# Variants of a minibinder against transcription elongation factor GreA

The target is transcription elongation factor GreA from the Terrabacteria group.

Target sequence: MNNLEKPVYVSADGLKKLQAELEELRTTKRTEVAERIHAAMEFGDFTENSELEQAKNDQAFLEGRIMTLEQMIKNAQIIDEKTKHDLVEVGSHVTVEADGQREKYVIVGSAEASPAEGKISNESPVGRALQGHRAGETVKVSVPAGTMEMKILAVS

Starting binder sequence: SLEELEEEAFEVLYEQAEILKKNGEKKEADELLKVIEEYKKTKDTKLLKKLAAIAYYAKDEDLKNLASYYQILLEAIIEALQ

Predicted structure:
């Protein structure tokens, strides 16, 4: 079982994000789930109550995610950021500005989308709106609440 | 595809169930197999987290090491079902 020993190719920014997620999980999220388990045990001495079971399942999943991140970071290889992506497409790294906030996205296929990791689907409203545009352009994104504007600052 | 991820995850989990049986943890092996079958019928992602918990709380260190591998598969399956 050596799948986690394979190289993980990431940008420098990608590596920083993995490290930040790992730190949050190790500190904040571990404490939160430990507190949920403790609270569930205080209100009932039932080992299989619904909240206790769910908290234990979440703890196991959290610890699995931590182990995965540790191995990914250990095996990370930083890729060259010199890409010739002039237009936003699947695989593109896009920096946008909306409402004075800068956000970084990676455009991926729908099966790999993970908004919490900045990986947005090329089929999402944001992904579709960005598709085929360049740095310097402003695009309108149609969402259920209306239309919002995003300025593309960089594409790589 | 989702089917390919599920097949790979199930192969790992069936191997884990055999390890549990060999280690005298038959109750845990039977629970693992039952949860797999219930997942196949319902596609309830809460059952995927329960599978992770069975592995995490196992006594066998090799079973805990397997958890990291199928954690990636379980996360991918959960994302695909959203």
């Amino acid at each position: 079982m050596n799948n986690l020993e394979k190289p993980v190719y990431v940008s420098a920014d990608g590596l920083k994000k993995l490290q930040a997620e790992l730190e949050e999980l190790r500190t904040t999220k571990r404490t939160e789930v430990a507190e949920r388990i403790h609270a569930a045990m205080e209100f009932g001495d039932f080992t299989e109550n619904s909240e206790l079971e769910q908290a234990k399942n979440d703890q196991a999943f959290l610890e699995g995610r931590i182990m995965t991140l540790e191995q990914m970071i250990k095996n990370a290889q930083i890729i060259d950021e010199k890409t010739k992506h002039d237009l936003v497409e699947v695989g593109s790294h896009v920096t946008v500005e909306a409402d004075g906030q800068r956000e970084k996205y990676v455009i991926v296929g729908s099966a790999e989308a993970s908004p919490a990791e900045g990986k947005i689907s090329n089929e999402s409203p944001v992904g579709r709106a960005l598709q085929g545009h360049r740095a310097g352009e402003t695009v309108k994104v149609s969402v259920p609440a209306g239309t919002m504007e995003m300025k593309i600052l960089a594409v790589s | 595809s989702l089917e390919e991820l599920e097949e790979e995850a199930f192969e790992v989990l069936y191997e884990q169930a055999e390890i549990l049986k060999k280690n005298g943890e038959k109750k845990e092996a039977d629970e693992l197999l039952k949860v797999i079958e219930e997942y196949k019928k319902t596609k309830d992602t809460k059952l995927l987290k329960k599978l992770a918990a069975i592995a995490y709380y196992a006594k066998d260190e090799d079973l805990k090491n397997l958890a990291s591998y199928y954690q990636i598969l379980l996360e991918a399956i959960i994302e695909a079902l959203q």

All structures and binding outcomes here come from prediction rather than measurement.

## Helix 4 of the binder

With Q71→K in place, the binder is predicted to underperform the starting design, which remains the running best. Neither sequence settles into a reliable placement on the target, so contacts cannot explain why lysine fares worse at this helix 4 position.

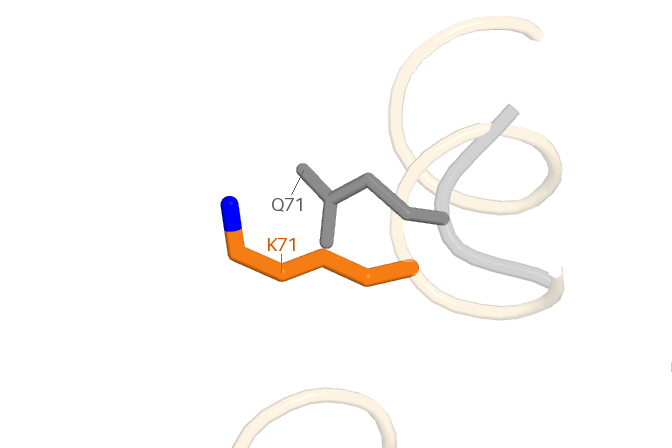
Q71→K is shown with the old side chain gray and the new one orange; target residues, blue in the close-ups, are too distant to be drawn here. In every panel, a dashed line is a polar contact in that particular model; the text follows the consensus of the predictions, so the two can differ.

Adding L74→A to the binder is expected to make binding tighter. The leucine design has no dependable placement, whereas the variant docks with A74 against the aromatic ring of target F61. The smaller side chain plausibly leaves room for that ring to approach helix 4. The swap is carried forward.

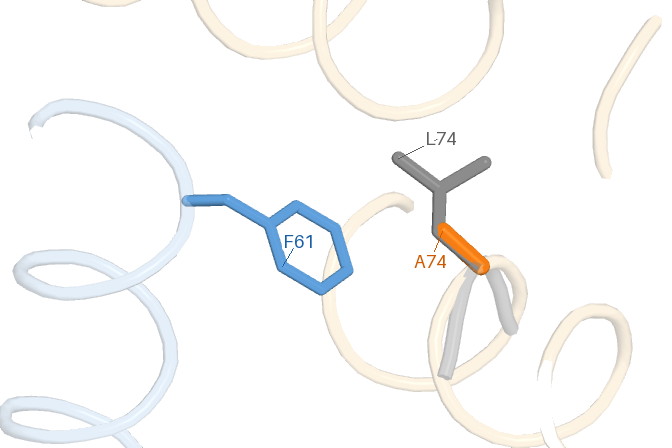
L74→A is shown beside target F61, with the old binder laid onto the new pose.

The predictions suggest that Q71→E leaves affinity for the target far lower. In the running best, binder Q71 lies against target F61 and G64 and hydrogen bonds to the F61 backbone. With glutamate, the docking becomes uncertain. Glutamate has nearly the same shape, but it is charged and lacks the amide NH₂ that could donate a bond to a backbone carbonyl, which may account for the loss.

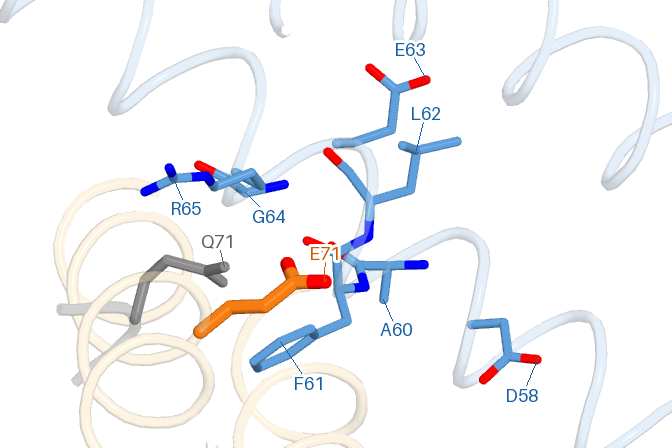
Q71→E is laid onto the earlier pose, among target residues that include F61, G64 and R65.

With Y69→E, the modelled binder may well bind the target far more avidly. Neither the tyrosine nor the glutamate keeps a consistent contact with the target, so direct contacts do not explain the gain. Trading an aromatic ring for a negative charge could act through longer-range electrostatics or through the binder's own fold. E69 joins A74 in the running best.

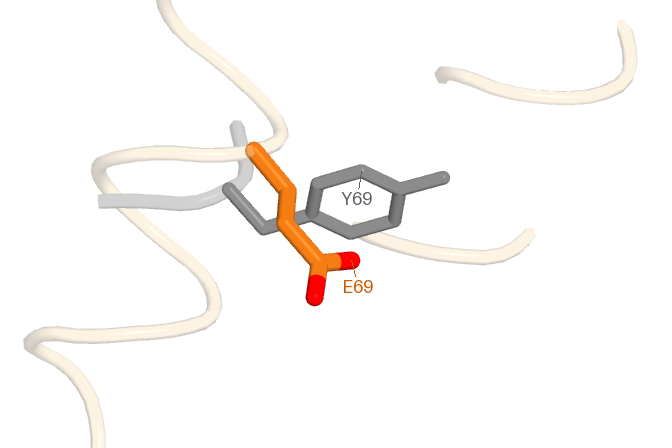
Y69→E is shown with no target residue near enough to be drawn.

Relative to the running best, Q71→I greatly weakens the predicted association with the target. Binder Q71 now rests against target R65 as well as F61 and G64, and still bonds to the F61 backbone. The isoleucine variant cannot be placed with confidence. Its side chain offers no hydrogen bond, and its branch near the main chain may fit poorly against the target helix.

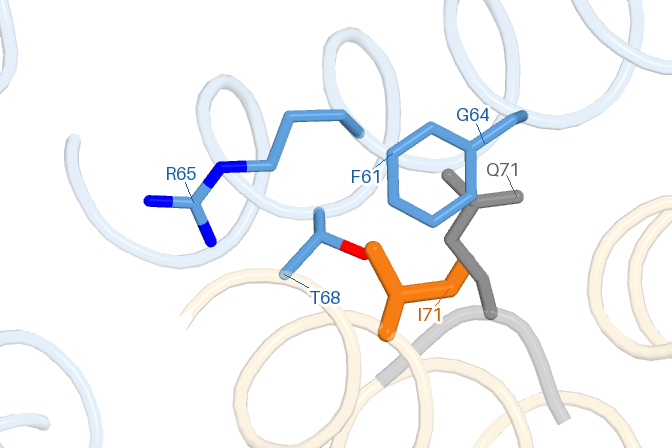
Q71→I is shown with target F61, G64, R65 and T68.

## Helix 4 between the target's N-terminus and F61

With S68→I in place, the binder is predicted to outperform the running best. Serine touches only target L4, while isoleucine reaches both L4 and M67, a nonpolar pair that probably suits a hydrocarbon side chain better than a small hydroxyl. Elsewhere, binder N65 comes to lie against target L4, while binder K50 and A52 lose their packing with target N57 and F61, respectively. The running best now carries S68→I/Y69→E/L74→A.

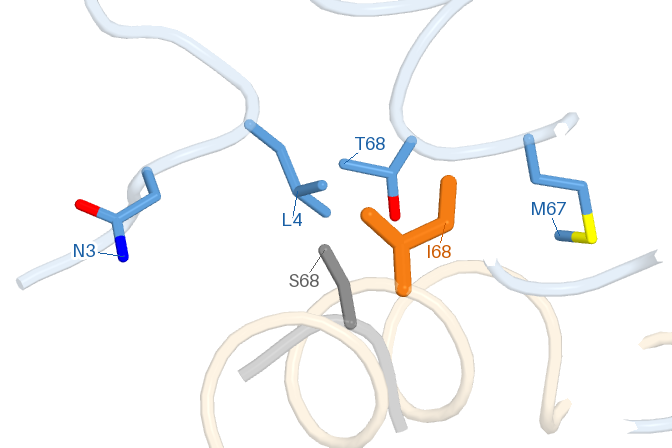
S68→I is shown with target N3, L4, M67 and T68.

Adding E69→K to the binder should make predicted binding much weaker. Binder E69 only grazes target M1, N2 and L4, whereas lysine settles against M1. Binder K50 regains its packing with target N57, but binder Y57 loses its contact with target K56 and its hydrogen bond to Q59. The charge reversal may shift how the binder sits, at a cost that the new contacts do not repay.

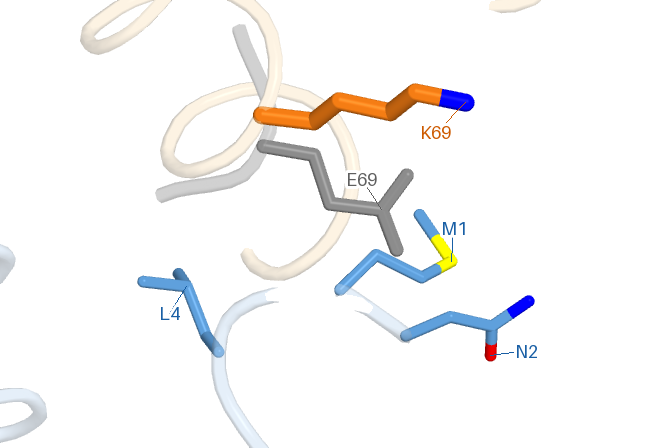
E69→K is shown near target M1, N2 and L4.

It would seem that Q71→K, now made in a binder with a well-defined pose, leaves computed affinity far lower. Glutamine bonds to the backbone of target F61 and fits against F61, G64 and R65; lysine yields no trustworthy complex. Lysine can donate hydrogen bonds, but it is longer and would bring a positive charge close to target R65, either of which could spoil the fit.

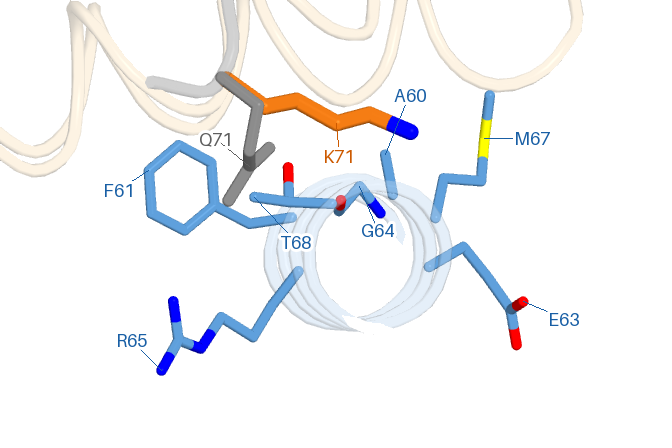
Q71→K is laid onto the earlier pose, with target F61, G64 and R65 among the residues drawn.

With E69→P, the binder is expected to bind the target far less avidly. The glancing contacts of glutamate with the target's N-terminus give way to no lasting contact at all. Binder I72 picks up target L4, but binder N65 loses it, and binder K49 loses both its packing with target N57 and its salt bridge to D58. Proline lacks the backbone NH that a helix relies on, so a distortion of helix 4 may be spreading across the interface.

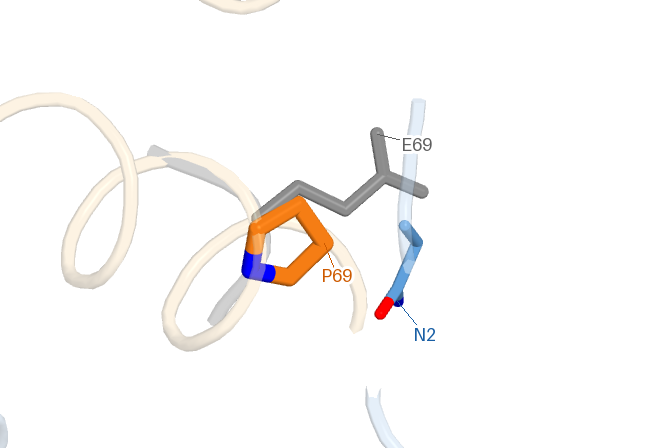
E69→P is shown near target N2, with the old binder laid onto the new pose.

## Helix 3 and the surface around target N57

Relative to the running best, K50→E greatly weakens the modelled association. Binder K50, on helix 3, forms a salt bridge with target E53, while glutamate merely brushes target N57. The likely cause is that an attractive pair of charges becomes a repulsive one, and K50 is retained.

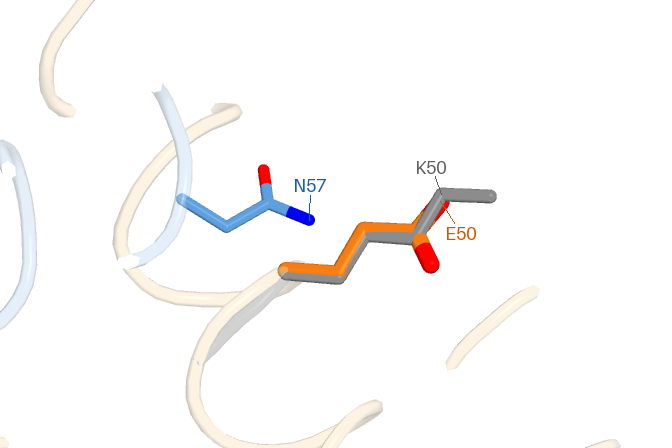
K50→E is shown near target N57, with the old binder laid onto the new pose.

With Y57→D in place, the binder is predicted to fall short of the running best. Tyrosine lies along target K56 and hydrogen bonds to Q59, whereas aspartate holds no regular contact, probably because it is too short to reach either. The neighbouring binder Y56 also comes away from target A60 and E63. Renewed packing between binder K50 and target N57 does not compensate.

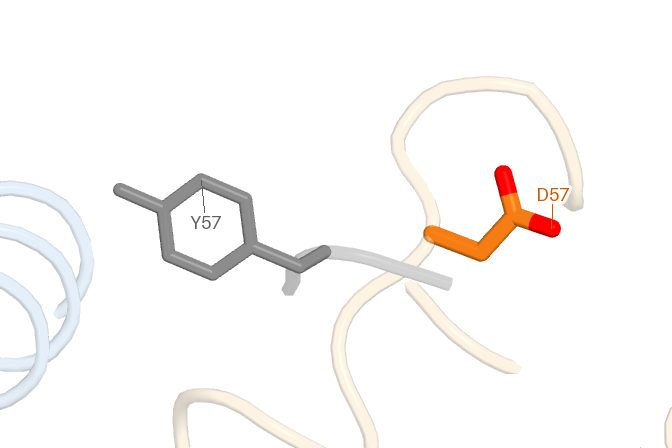
Y57→D is shown with the old binder laid onto the new pose and no target residue close enough to appear.

Adding A53→P to the binder is expected to make binding much weaker. Binder A53 sits against target N57, and the proline variant has no well-defined position on the target. Alanine strongly favors a helix, while proline tends to kink one, so the swap may disturb the stretch of helix 3 that presents binder K49, K50, Y56 and Y57.

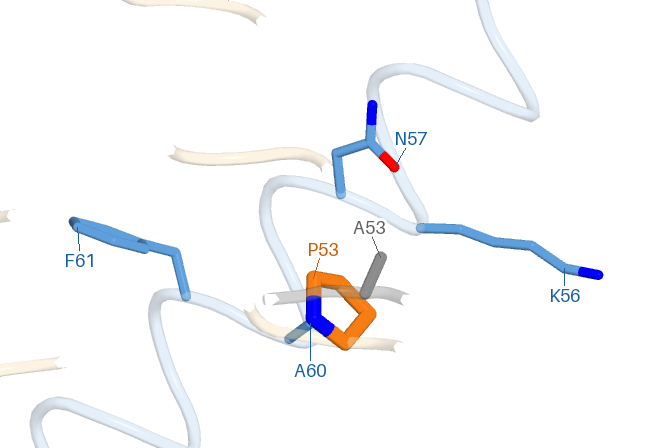
A53→P is laid onto the earlier pose beside target K56, N57, A60 and F61.

## Helix 4 along target F61 to T68

The models indicate that Q71→F leaves affinity for the target far lower. The close fit of glutamine against target F61, G64 and R65 is replaced by an uncertain docking. An aromatic ring might look like a natural partner for F61, but it cannot reproduce the hydrogen bond to that residue's backbone and may be too broad for the space over G64.

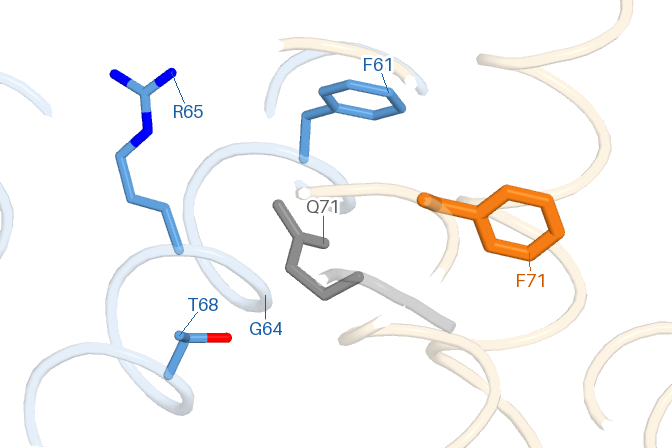
Q71→F is shown with target F61, G64, R65 and T68.

With A74→Y, the modelled binder may well bind the target far less avidly. Alanine meets target F61 with just a methyl group, and with tyrosine the complex is no longer reliably predicted. Leucine gives the same uncertainty in the starting design, which supports the inference that a large side chain here takes up room the F61 ring needs.

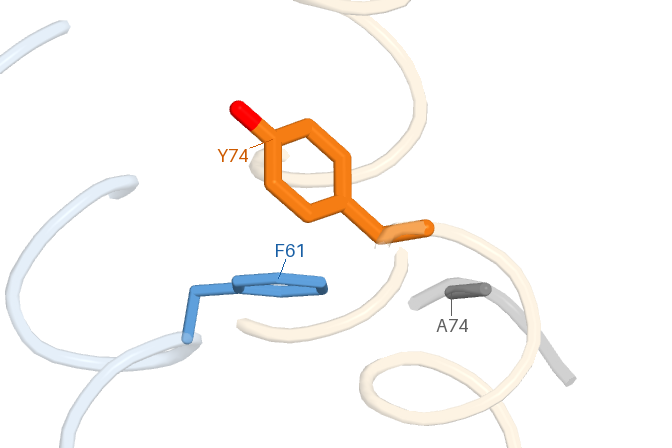
A74→Y is laid onto the earlier pose next to target F61.

Relative to the running best, I68→V leaves the predicted association about the same. Valine contacts target L4 and M67 just as isoleucine does. Both are branched and nonpolar, and the extra carbon of isoleucine appears to add little once that patch is reached. The running best keeps I68.

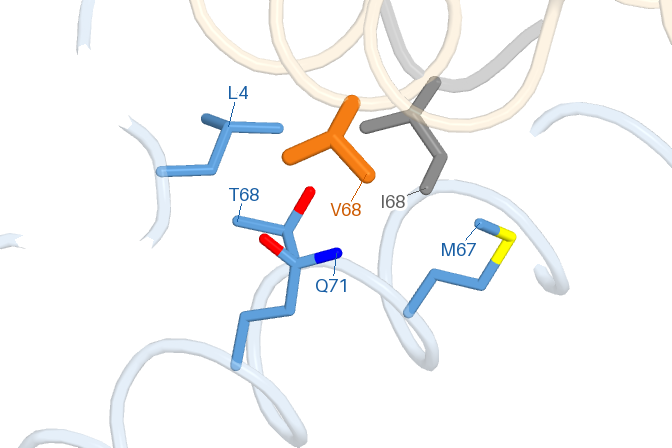
I68→V is shown with L4, M67, T68 and Q71, all on the target.

With Q71→W in place, the binder is predicted to underperform the running best by a wide margin. No credible pose replaces the one in which glutamine nestles against target F61, G64 and R65. Tryptophan does carry a hydrogen bond donor, but on a large, rigid ring system that probably cannot reach the F61 backbone without pushing the helices apart.

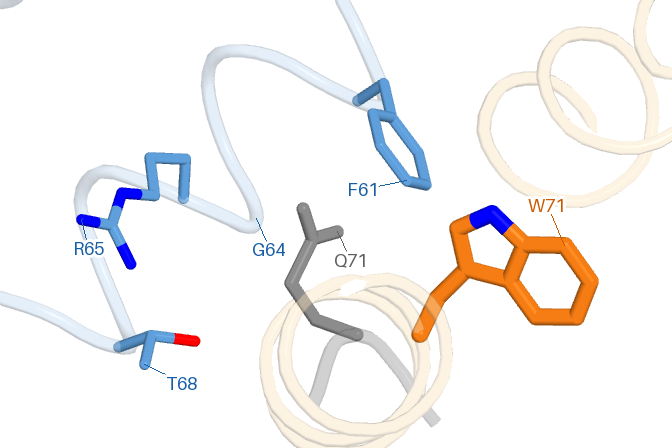
Q71→W is laid onto the earlier pose with target F61, G64, R65 and T68.

Adding E75→L to the binder should make computed binding much weaker. Binder E75 lies against target F61 and forms a salt bridge with R65. Leucine touches both residues but has no charge to pair with the arginine. Since the packing persists, the missing salt bridge is the likeliest explanation.

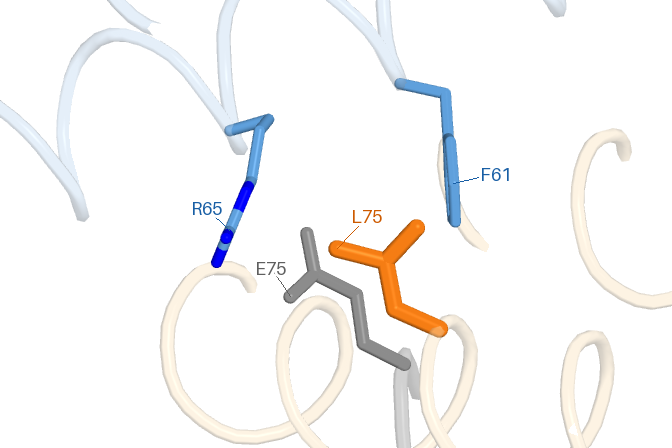
E75→L is shown with target F61 and R65.

It would seem that Q71→H leaves predicted affinity far lower. Histidine preserves the packing against target F61, G64 and R65, but its hydrogen bond goes to the backbone of R65 instead of F61, and binder K49 loses contact with target N57. These changes look modest for so large a drop. They suggest that the exact position of the bond matters, and that a rigid ring cannot copy the reach of glutamine's flexible amide.

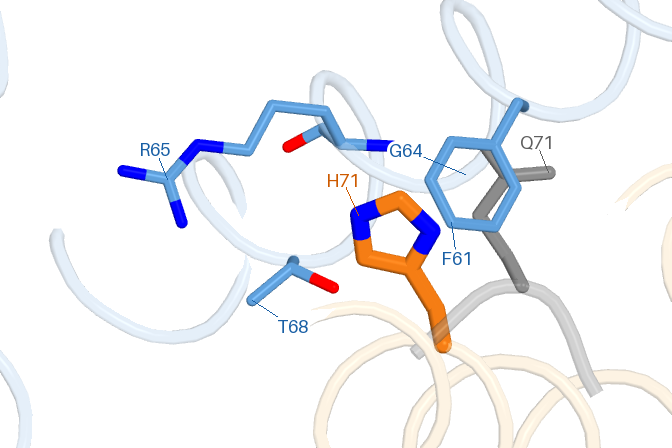
Q71→H is shown with target F61, G64, R65 and T68.

## The whole interface

The best design overall carries S68→I/Y69→E/L74→A. It is predicted to bind far better than the starting design, and its interface is modelled with confidence.

Final binder sequence: SLEELEEEAFEVLYEQAEILKKNGEKKEADELLKVIEEYKKTKDTKLLKKLAAIAYYAKDEDLKNLAIEYQILAEAIIEALQ

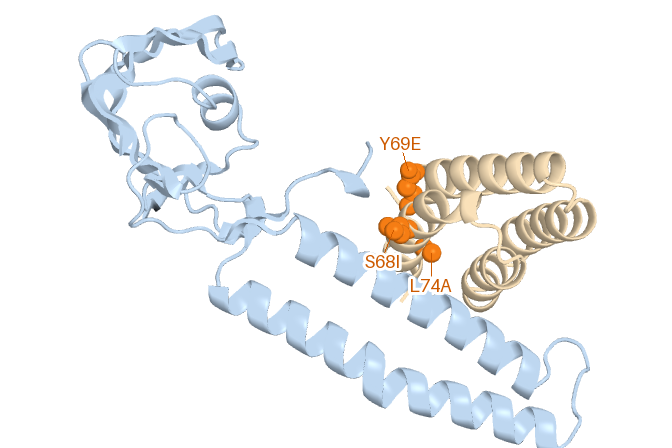
The final complex is shown with the target pale blue, the binder pale orange and the side chains that differ from the start as orange spheres.

The predictions favor a binder that surrounds target F61, here with binder K49, Q71, A74, E75 and I78. Position 71 calls for glutamine, which combines close packing with a hydrogen bond to the F61 backbone; the charged, branched and aromatic replacements tried all fare worse. Position 74 favors a small side chain, and position 75 an acidic one that can pair with target R65.

Toward the target's N-terminus, the models favor a branched nonpolar residue at binder position 68, either isoleucine or valine, to meet target L4 and M67. At position 69, glutamate is much preferred to tyrosine, lysine or proline, although it hardly contacts the target and the reason remains unclear.

On helix 3, the predictions favor a positive charge at position 50 opposite target E53, alanine over proline at 53, and a side chain at 57 with tyrosine's reach toward target K56 and Q59. The salt bridge from binder K49 to target D58 and the packing of binder Y56, N65, I72 and I78 complete the modelled interface, though no variant tests them directly. The changes to avoid, on these predictions, are proline within either contacting helix, bulk at 74, replacement of Q71, and loss of the charges that pair with target E53 and R65.